# Editing a minibinder against a huchen LCCL domain protein

The target is an LCCL domain-containing protein from the huchen, Hucho hucho, and the sequence used here may be just one domain of it. The binder is a helical miniprotein of 92 residues.

Target sequence: QIIVYVCVCVVTHYPPTTPSVVPAIECDVRAGKINLPEFIAKCPSDCKQTKSQIYGTGVFASISSICNAAIHSGVITNSGGKVIVRKMAGQNIYRGSNSHGLRSLSLPKWRESFVVSVGKPKKGVIYPSTLDYIPSRPTYSKTGEVEFFF

Starting binder: MFKKLMKKIKSIELLKLLVEYKKLMKDPDSSYEKWEKVEKKIIKVLKDYNDEDPDYKDFLKYLENGDISDDFAEDFFKYLDEDLPKDIKKLQ

Here is the predicted structure of the unmutated complex.
């Protein structure tokens, strides 16, 4: 059940420490879909095969997939792994390149950037919960009702 | 959907400009000035087209301000990759 208005306004639970295994994100998850300034993501194997789009080199527009940006940067291989994603201000131009077997594209102005790294995350940097994902753009009906798609 | 917007506008000039836009995306040496020039031309074509369509307004906002949903942007990039070549081929 998704309560559109109430879920936006109330966050009363923290992610539990109970799960010993953190699930990987999907290969096509974009950095812009996660509403945290810095977070940990576990990338599955074989994201190169999905050809999820990436824009930039080193610094990526947040419309780029996290895991292919990580491979393109050389911080993980196609075997996957944990990465740290740090959001940054947008740039007026992003330059594409071929790196680590992936092609990224160039893009003009985009509002938000990110970089990927590995290593020990700073204190307080967490894995995103489902509440940290930005929902898909709502589809308006003639009655004005909003529908969310995750 | 961006594809439906392009069919509604029916502009050969816009299609040719989107080909140039796509070329810039594939060019690692594309400059801010080249991007601005192409985007300014696209904006001019769109402003000559008067429509209340929300997708038209969103596309114009993207080009002018970079202020657009990720979902709309992804749909536009998918159009450039998958549908634009088909639309260009129809001009031949």
């Amino acid at each position: 059940q998704i309560i559109v208005y109430v879920c936006v306004c109330v966050v009363t639970h923290y992610p539990p420490t109970t799960p010993s295994v953190v699930p990987a994100i999907e290969c096509d998850v974009r950095a812009g879909k996660i509403n945290l300034p810095e977070f940990i993501a576990k990338c599955p194997s074989d994201c190169k095969q999905t050809k999820s789009q990436i824009y930039g080199t080193g610094v990526f527009a947040s419309i780029s997939s996290i895991c292919n940006a990580a491979i393109h940067s050389g911080v993980i291989t196609n075997s996957g792994g944990k990465v740290i994603v740090r959001k940054m201000a947008g740039q007026n131009i992003y330059r594409g390149s071929n790196s680590h077997g992936l092609r990224s594209l160039s893009l003009p102005k985009w509002r938000e950037s990110f970089v990927v790294s590995v290593g020990k995350p700073k204190k307080g940097v967490i894995y995103p919960s489902t509440l940290d994902y930005i929902p898909s753009r709502p589809t308006y009906s003639k009655t004005g009702e909003v529908e969310f798609f995750f | 959907m961006f594809k439906k917007l392009m069919k509604k506008i029916k502009s050969i000039e816009l299609l040719k400009l989107l080909v140039e836009y796509k070329k810039l995306m594939k060019d690692p040496d594309s400059s801010y000035e080249k991007w601005e020039k192409v985007e300014k031309k696209i904006i001019k074509v769109l402003k000559d087209y008067n429509d209340e369509d929300p997708d038209y307004k969103d596309f114009l906002k993207y080009l002018e301000n970079g202020d657009i949903s990720d979902d709309f942007a992804e749909d536009f990039f998918k159009y450039l990759d998958e549908d634009l070549p088909k639309d260009i081929k129809k001009l031949q």

The site is mostly loops. On the target, Tyr55, Ile63, Ile93, Leu107, Pro108 and Trp110 offer nonpolar surface, while Arg30, Lys33, Arg95, Arg103, Lys109, Arg111 and Arg137 supply positive charge.

Every structure and binding effect here is computed from modelled interfaces rather than measured. Each trial edits the running best, initially the starting binder.

## 1. D70F/A73H

Binder Asp70 lies against target Ile63 and forms a salt bridge with target Arg111, while binder Ala73 touches target Trp110. The D70F/A73H variant is predicted to perform worse than the running best.

Phe70 spreads across the target's Gly32, Lys33, Ser62, Ile63 and Trp110, and His73 meets its Ile63 and Trp110. The extra contact apparently cannot make up for the lost salt bridge or possible crowding.

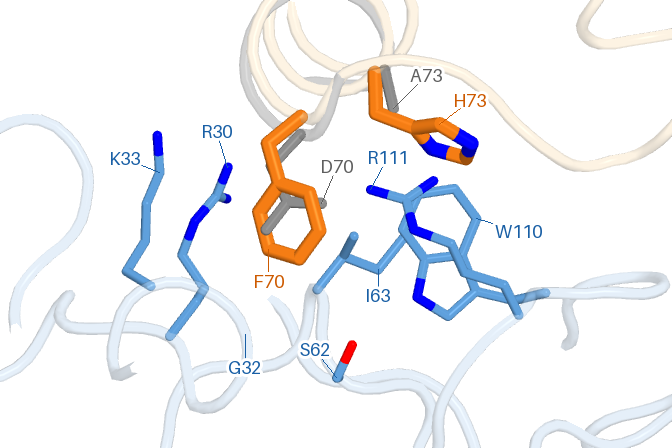
D70F/A73H near target Lys33, Ile63, Trp110 and Arg111, with old side chains gray, new ones orange and target residues blue. Here and below, any dashes link polar atoms that lie close in one sampled model; the text counts only contacts that most of the models share.

## 2. S30A

Binder Ser30, in a loop, hydrogen-bonds to target Arg95 through its backbone. For S30A, the predicted outcome is a gain of affinity, making it the running best.

Ala30 keeps that bond, while binder Asp27 loses one to target Ser106. The contacts don't explain the gain, though alanine may suit the loop's shape.

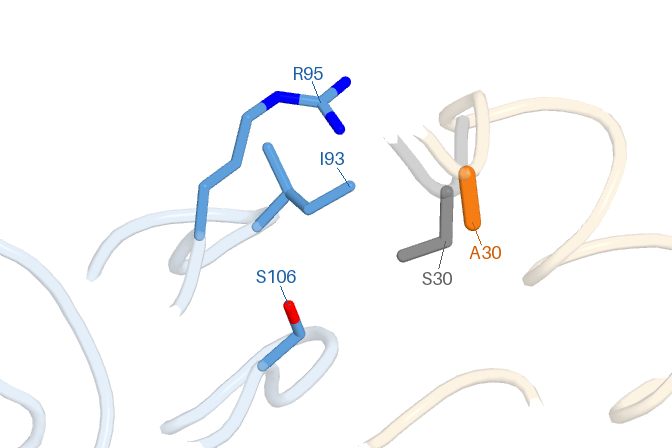
S30A with target Ile93, Arg95 and Ser106.

## 3. Y32E/S69D

Binder Tyr32, in helix 3, rests on target Asn92, and binder Ser69 grazes target Trp110 and Arg111. Following Y32E/S69D, the binder is expected to bind more tightly, and both edits carry forward.

Glu32 lies against target Ile93, and Asp69 forms a salt bridge with target Arg137. Added negative charge plausibly suits this basic site, though neither edit is tested alone.

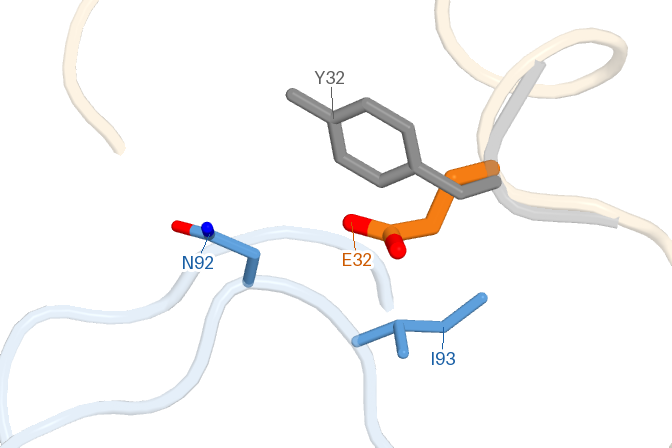
Y32E with target Asn92 and Ile93.

## 4. F72G/F77A

In binder helix 5, Phe72 brushes target Arg137, while Phe77 nestles among target Tyr55, Ile63 and Leu107. F72G/F77A is a weaker predicted binder than the running best.

Gly72 makes no lasting contact, and Ala77 reaches only target Tyr55. The pose shifts, and binder Met25 loses its hold on target Tyr55 and Ser106. Lost hydrophobic packing is a likely cause, and glycine may also loosen the helix.

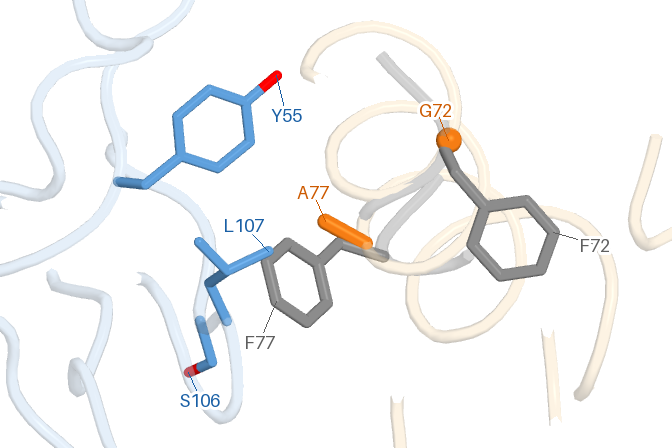
F72G/F77A with target Tyr55, Ser106 and Leu107, the old binder laid onto the new pose.

## 5. N65Q/D67E

Binder Asn65 and Asp67 lightly touch target Lys109 and Arg111, respectively. With N65Q/D67E, computed binding worsens.

Each side chain grows by a methylene but keeps the same faint contact, so the contacts leave this loss unexplained.

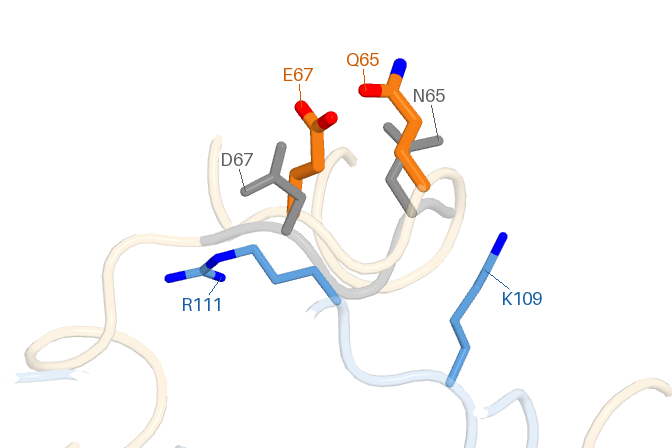
N65Q/D67E with target Lys109 and Arg111.

## 6. A30I/D67E

Binder Ala30 holds target Arg95 through its backbone, and binder Asp67 skims target Arg111. A30I/D67E is predicted to leave the binder far less able to bind.

Both contacts persist, but binder Glu39 leaves target Pro108, and binder Gly66 loses a backbone hydrogen bond with target Arg111. Branched isoleucine may strain a loop that accommodates alanine, although D67E, present in both this loss and the previous one, could contribute.

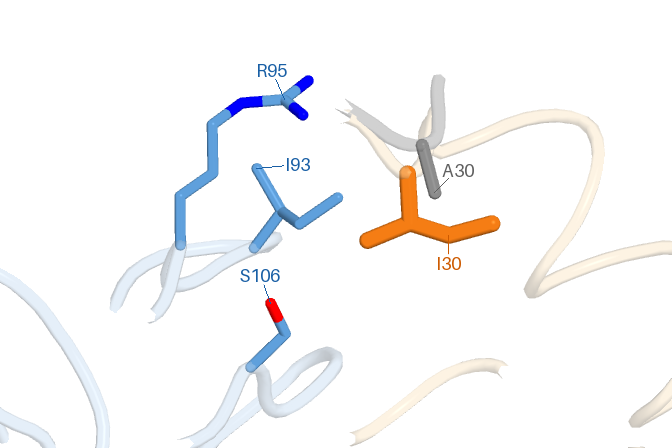
A30I with target Ile93, Arg95 and Ser106.

## 7. E74P/F77L

Binder Glu74 forms a salt bridge with target Arg30, and binder Phe77 contacts target Tyr55, Ile63 and Leu107. In the prediction, E74P/F77L performs far worse than the running best.

Pro74 only grazes target Arg30, and Leu77, like alanine earlier, retains just target Tyr55. Proline removes the charge and probably distorts helix 5, while leucine seems unable to span the patch that phenylalanine covers.

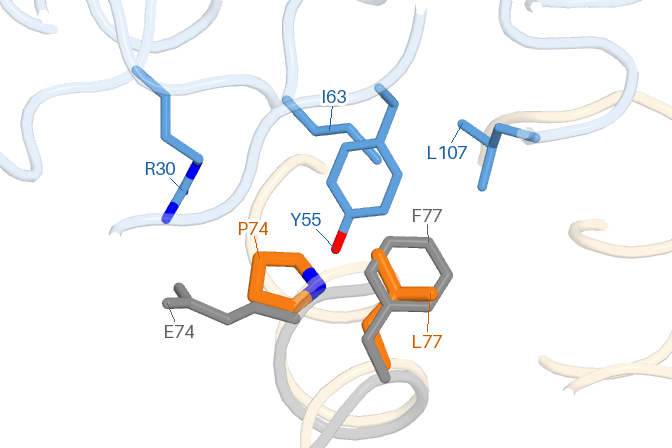
E74P/F77L with target Arg30, Tyr55, Ile63 and Leu107.

## 8. K26Q/I68V

Binder Lys26, in helix 2, lies against target Arg103 and hydrogen-bonds to it through the backbone. Binder Ile68 touches target Trp110, its backbone bonding to target Arg111. The prediction for K26Q/I68V is higher affinity, so it becomes the running best.

Val68 preserves both contacts, while Gln26 only brushes target Arg103 and Leu105. Removing a positive charge beside an arginine may relieve repulsion, but the smaller valine could also matter.

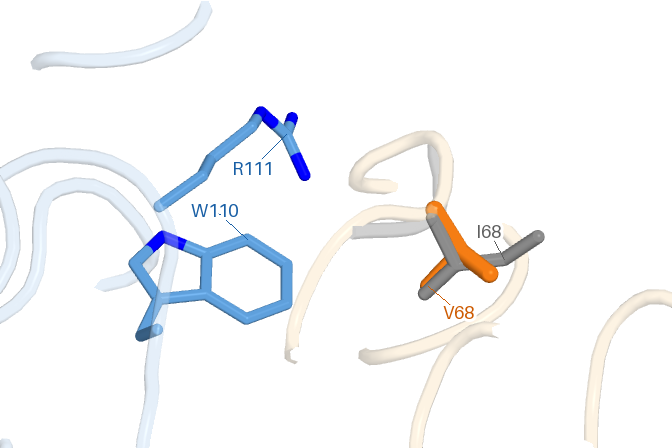
I68V with target Trp110 and Arg111.

## 9. Y62E/L63D

In binder helix 4, Tyr62 leans on target Trp110, and the backbone of Leu63 hydrogen-bonds to target Lys109. After Y62E/L63D, the binder is expected to bind much less tightly.

Neither new residue keeps steady contact. The pose shifts, and the binder loses contacts with target Pro108, Lys109 and Arg111. Even at a basic site, acids seem poor replacements for hydrophobic residues that may support the fold.

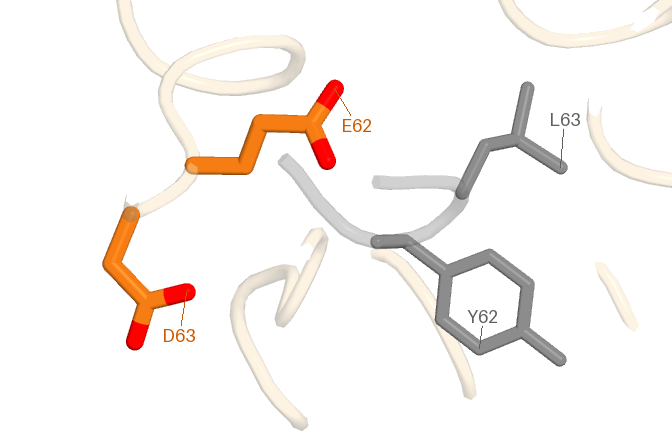
Y62E/L63D with the old binder laid onto the new pose and no target residue close enough to draw.

## 10. D55N

Binder Asp55, in helix 4, forms a salt bridge with target Arg137. D55N is predicted to be about as effective a binder as the running best, and is not kept.

Neutral Asn55 makes only glancing contact. The bridge appears dispensable, perhaps because binder Asp69 and Asp71 also engage that arginine.

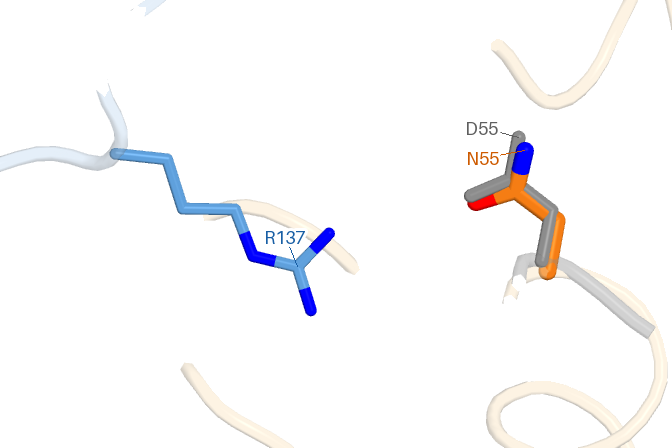
D55N with target Arg137.

## 11. D55Q/F72W

Binder Asp55 pairs with target Arg137, and binder Phe72 now rests against it too. With D55Q/F72W, computed binding holds roughly steady, so the running best stands.

Gln55 loses contact and Trp72 only skims the arginine. Again the bridge seems optional, and the larger ring brings no evident benefit.

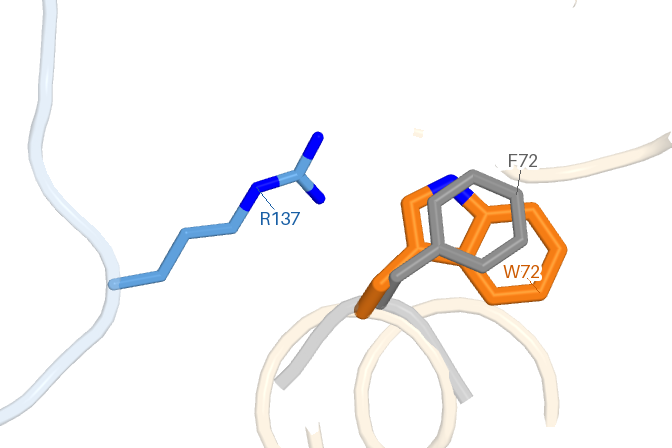
F72W with target Arg137.

## 12. A30K/L63A

Binder Ala30 and Leu63 make backbone hydrogen bonds to target Arg95 and Lys109, respectively. A30K/L63A is expected to leave the binder less able to bind.

Lys30 keeps its bond, but Ala63 loses contact, and salt bridges from binder Glu39 and Asp67 to target Lys109 and Arg111 disappear. Lysine adds bulk and positive charge near an arginine, while alanine may give helix 4 less support than leucine.

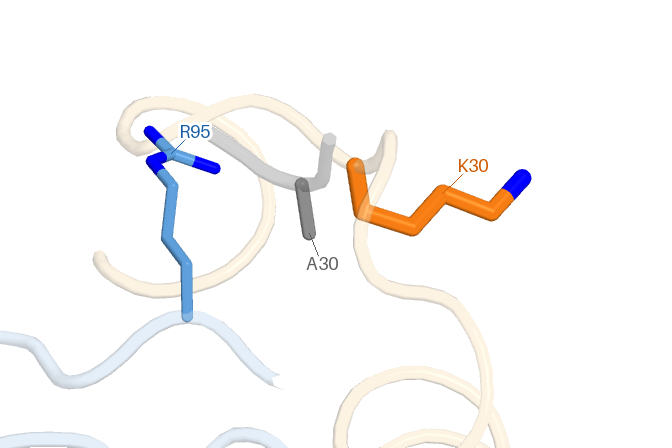
A30K with target Arg95.

## 13. W35L/D71Y

Binder Trp35, in helix 3, covers target Ile93, Ser106, Leu107 and Pro108. Binder Asp71 forms salt bridges with target Arg30 and Lys33 and hydrogen-bonds to the backbone of target Arg137. W35L/D71Y is predicted to perform far worse than the running best.

Leu35 reaches only target Ile93, and Tyr71 merely rests on target Arg137. Binder Met25 also loses target Tyr55 and Ser106. Both a broad nonpolar contact and a charged network are gone, and either could drive the loss.

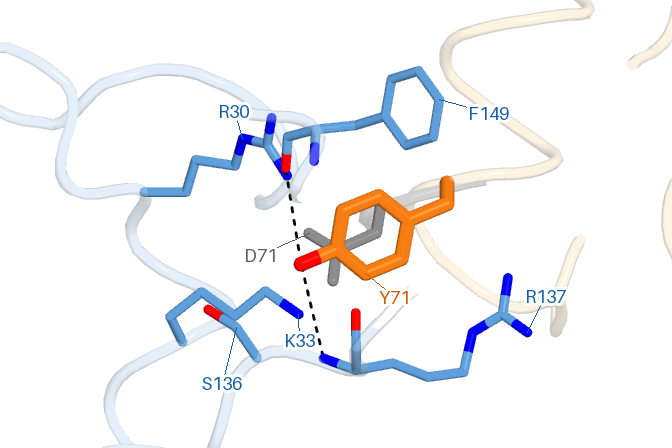
D71Y with target Arg30, Lys33, Ser136 and Arg137.

## 14. M1G/P28S

Binder Met1 touches target Arg137, and the backbone of binder Pro28 bonds to target Arg95. For M1G/P28S, the predicted outcome is essentially unchanged affinity, and neither edit is kept.

Gly1 loses contact, while Ser28 keeps the bond and adds another to the backbone of target Gly96. These changes may be minor, or may cancel.

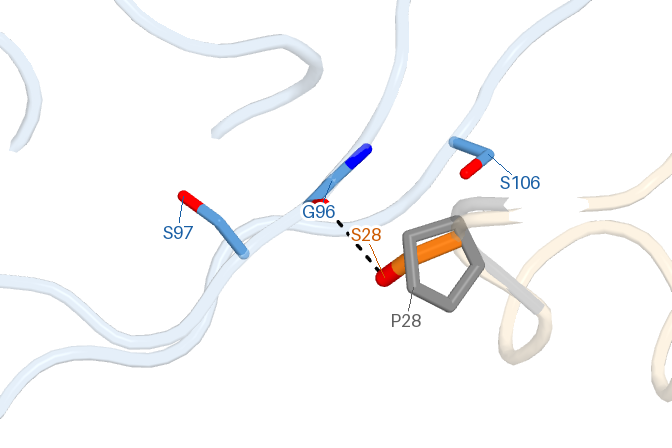
P28S with target Gly96, Ser97 and Ser106.

## 15. Y62I/E64Y

Binder Tyr62 sits against target Trp110, and binder Glu64 grazes target Lys109. Following Y62I/E64Y, the binder is expected to bind about as tightly as the running best, which stays in place.

Ile62 only brushes target Trp110 and Tyr64 makes no lasting contact, but binder Phe77 now reaches that tryptophan, perhaps compensating. Binder Glu39 and Leu63 lose their bonds to target Lys109, suggesting that those bonds alone don't explain the earlier losses.

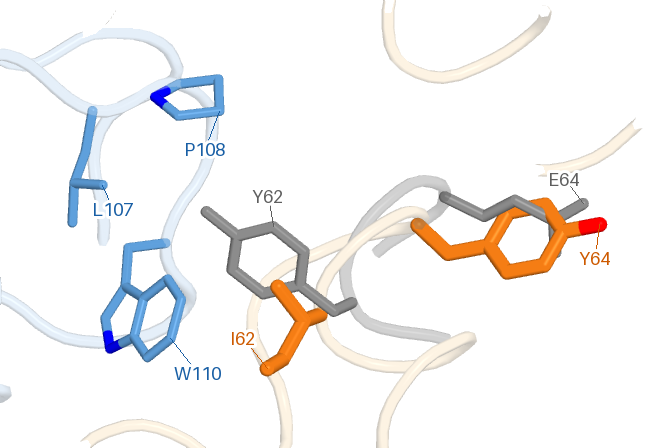
Y62I/E64Y with target Leu107, Pro108 and Trp110.

## 16. P28W/D71F

Binder Pro28 bonds through its backbone to target Arg95, and binder Asp71 engages target Arg30, Lys33 and Arg137. P28W/D71F is a weaker binder than the running best in the prediction.

Trp28 keeps its bond and adds contacts with target Gly96, Ser97, Asn98, Arg103 and Ser104. Phe71 touches only target Pro138. As with tyrosine there, the lost salt bridges are a likely cause, although tryptophan's own effect is unknown.

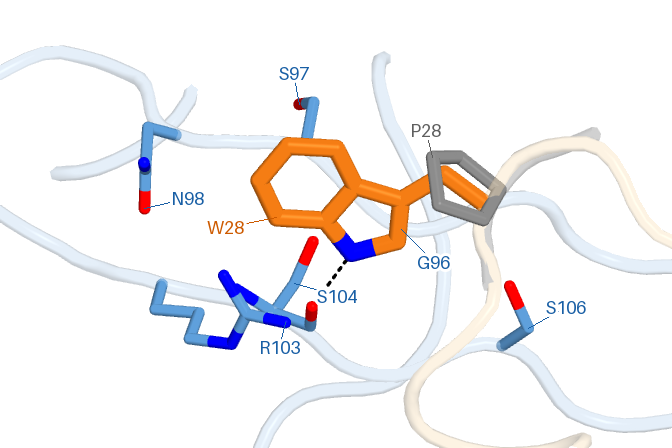
P28W with target Gly96, Ser97, Asn98, Arg103, Ser104 and Ser106.

## What this target wants from a binder

The best design comes from trial 8 and carries K26Q/S30A/Y32E/I68V/S69D. Its modelled interface is confident, and it is predicted to bind far better than the starting binder.

Final binder: MFKKLMKKIKSIELLKLLVEYKKLMQDPDASEEKWEKVEKKIIKVLKDYNDEDPDYKDFLKYLENGDVDDDFAEDFFKYLDEDLPKDIKKLQ

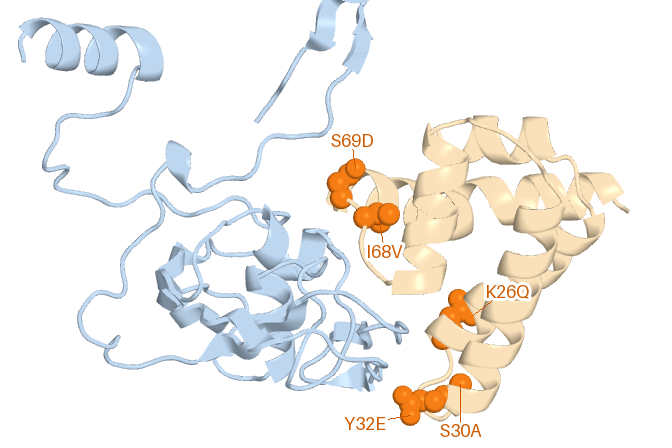
The final complex, target pale blue and binder pale orange, with side chains that differ from the start shown as orange spheres.

The predictions favor large aromatics at binder positions 35 and 77, with Trp35 over the target's Ile93, Leu107 and Pro108, and Phe77 against its Tyr55, Ile63 and Leu107. Around these, they favor binder acids facing target bases: Asp69 with Arg137, Asp70 with Arg111, Asp71 with Arg30 and Lys33, and Glu74 with Arg30.

Elsewhere on the binder, they favor small Ala30, neutral Gln26 together with Val68, Glu32 together with Asp69, leucine at 63 and a hydrophobic residue at 62. The charge at 55 appears optional.

They disfavor shrinking the aromatic anchors, replacing the acids at 70 and 71 with rings, adding bulk at 30, lengthening Asp67, and putting proline or glycine in helix 5. Most of this evidence comes from paired edits, so individual contributions remain inferences.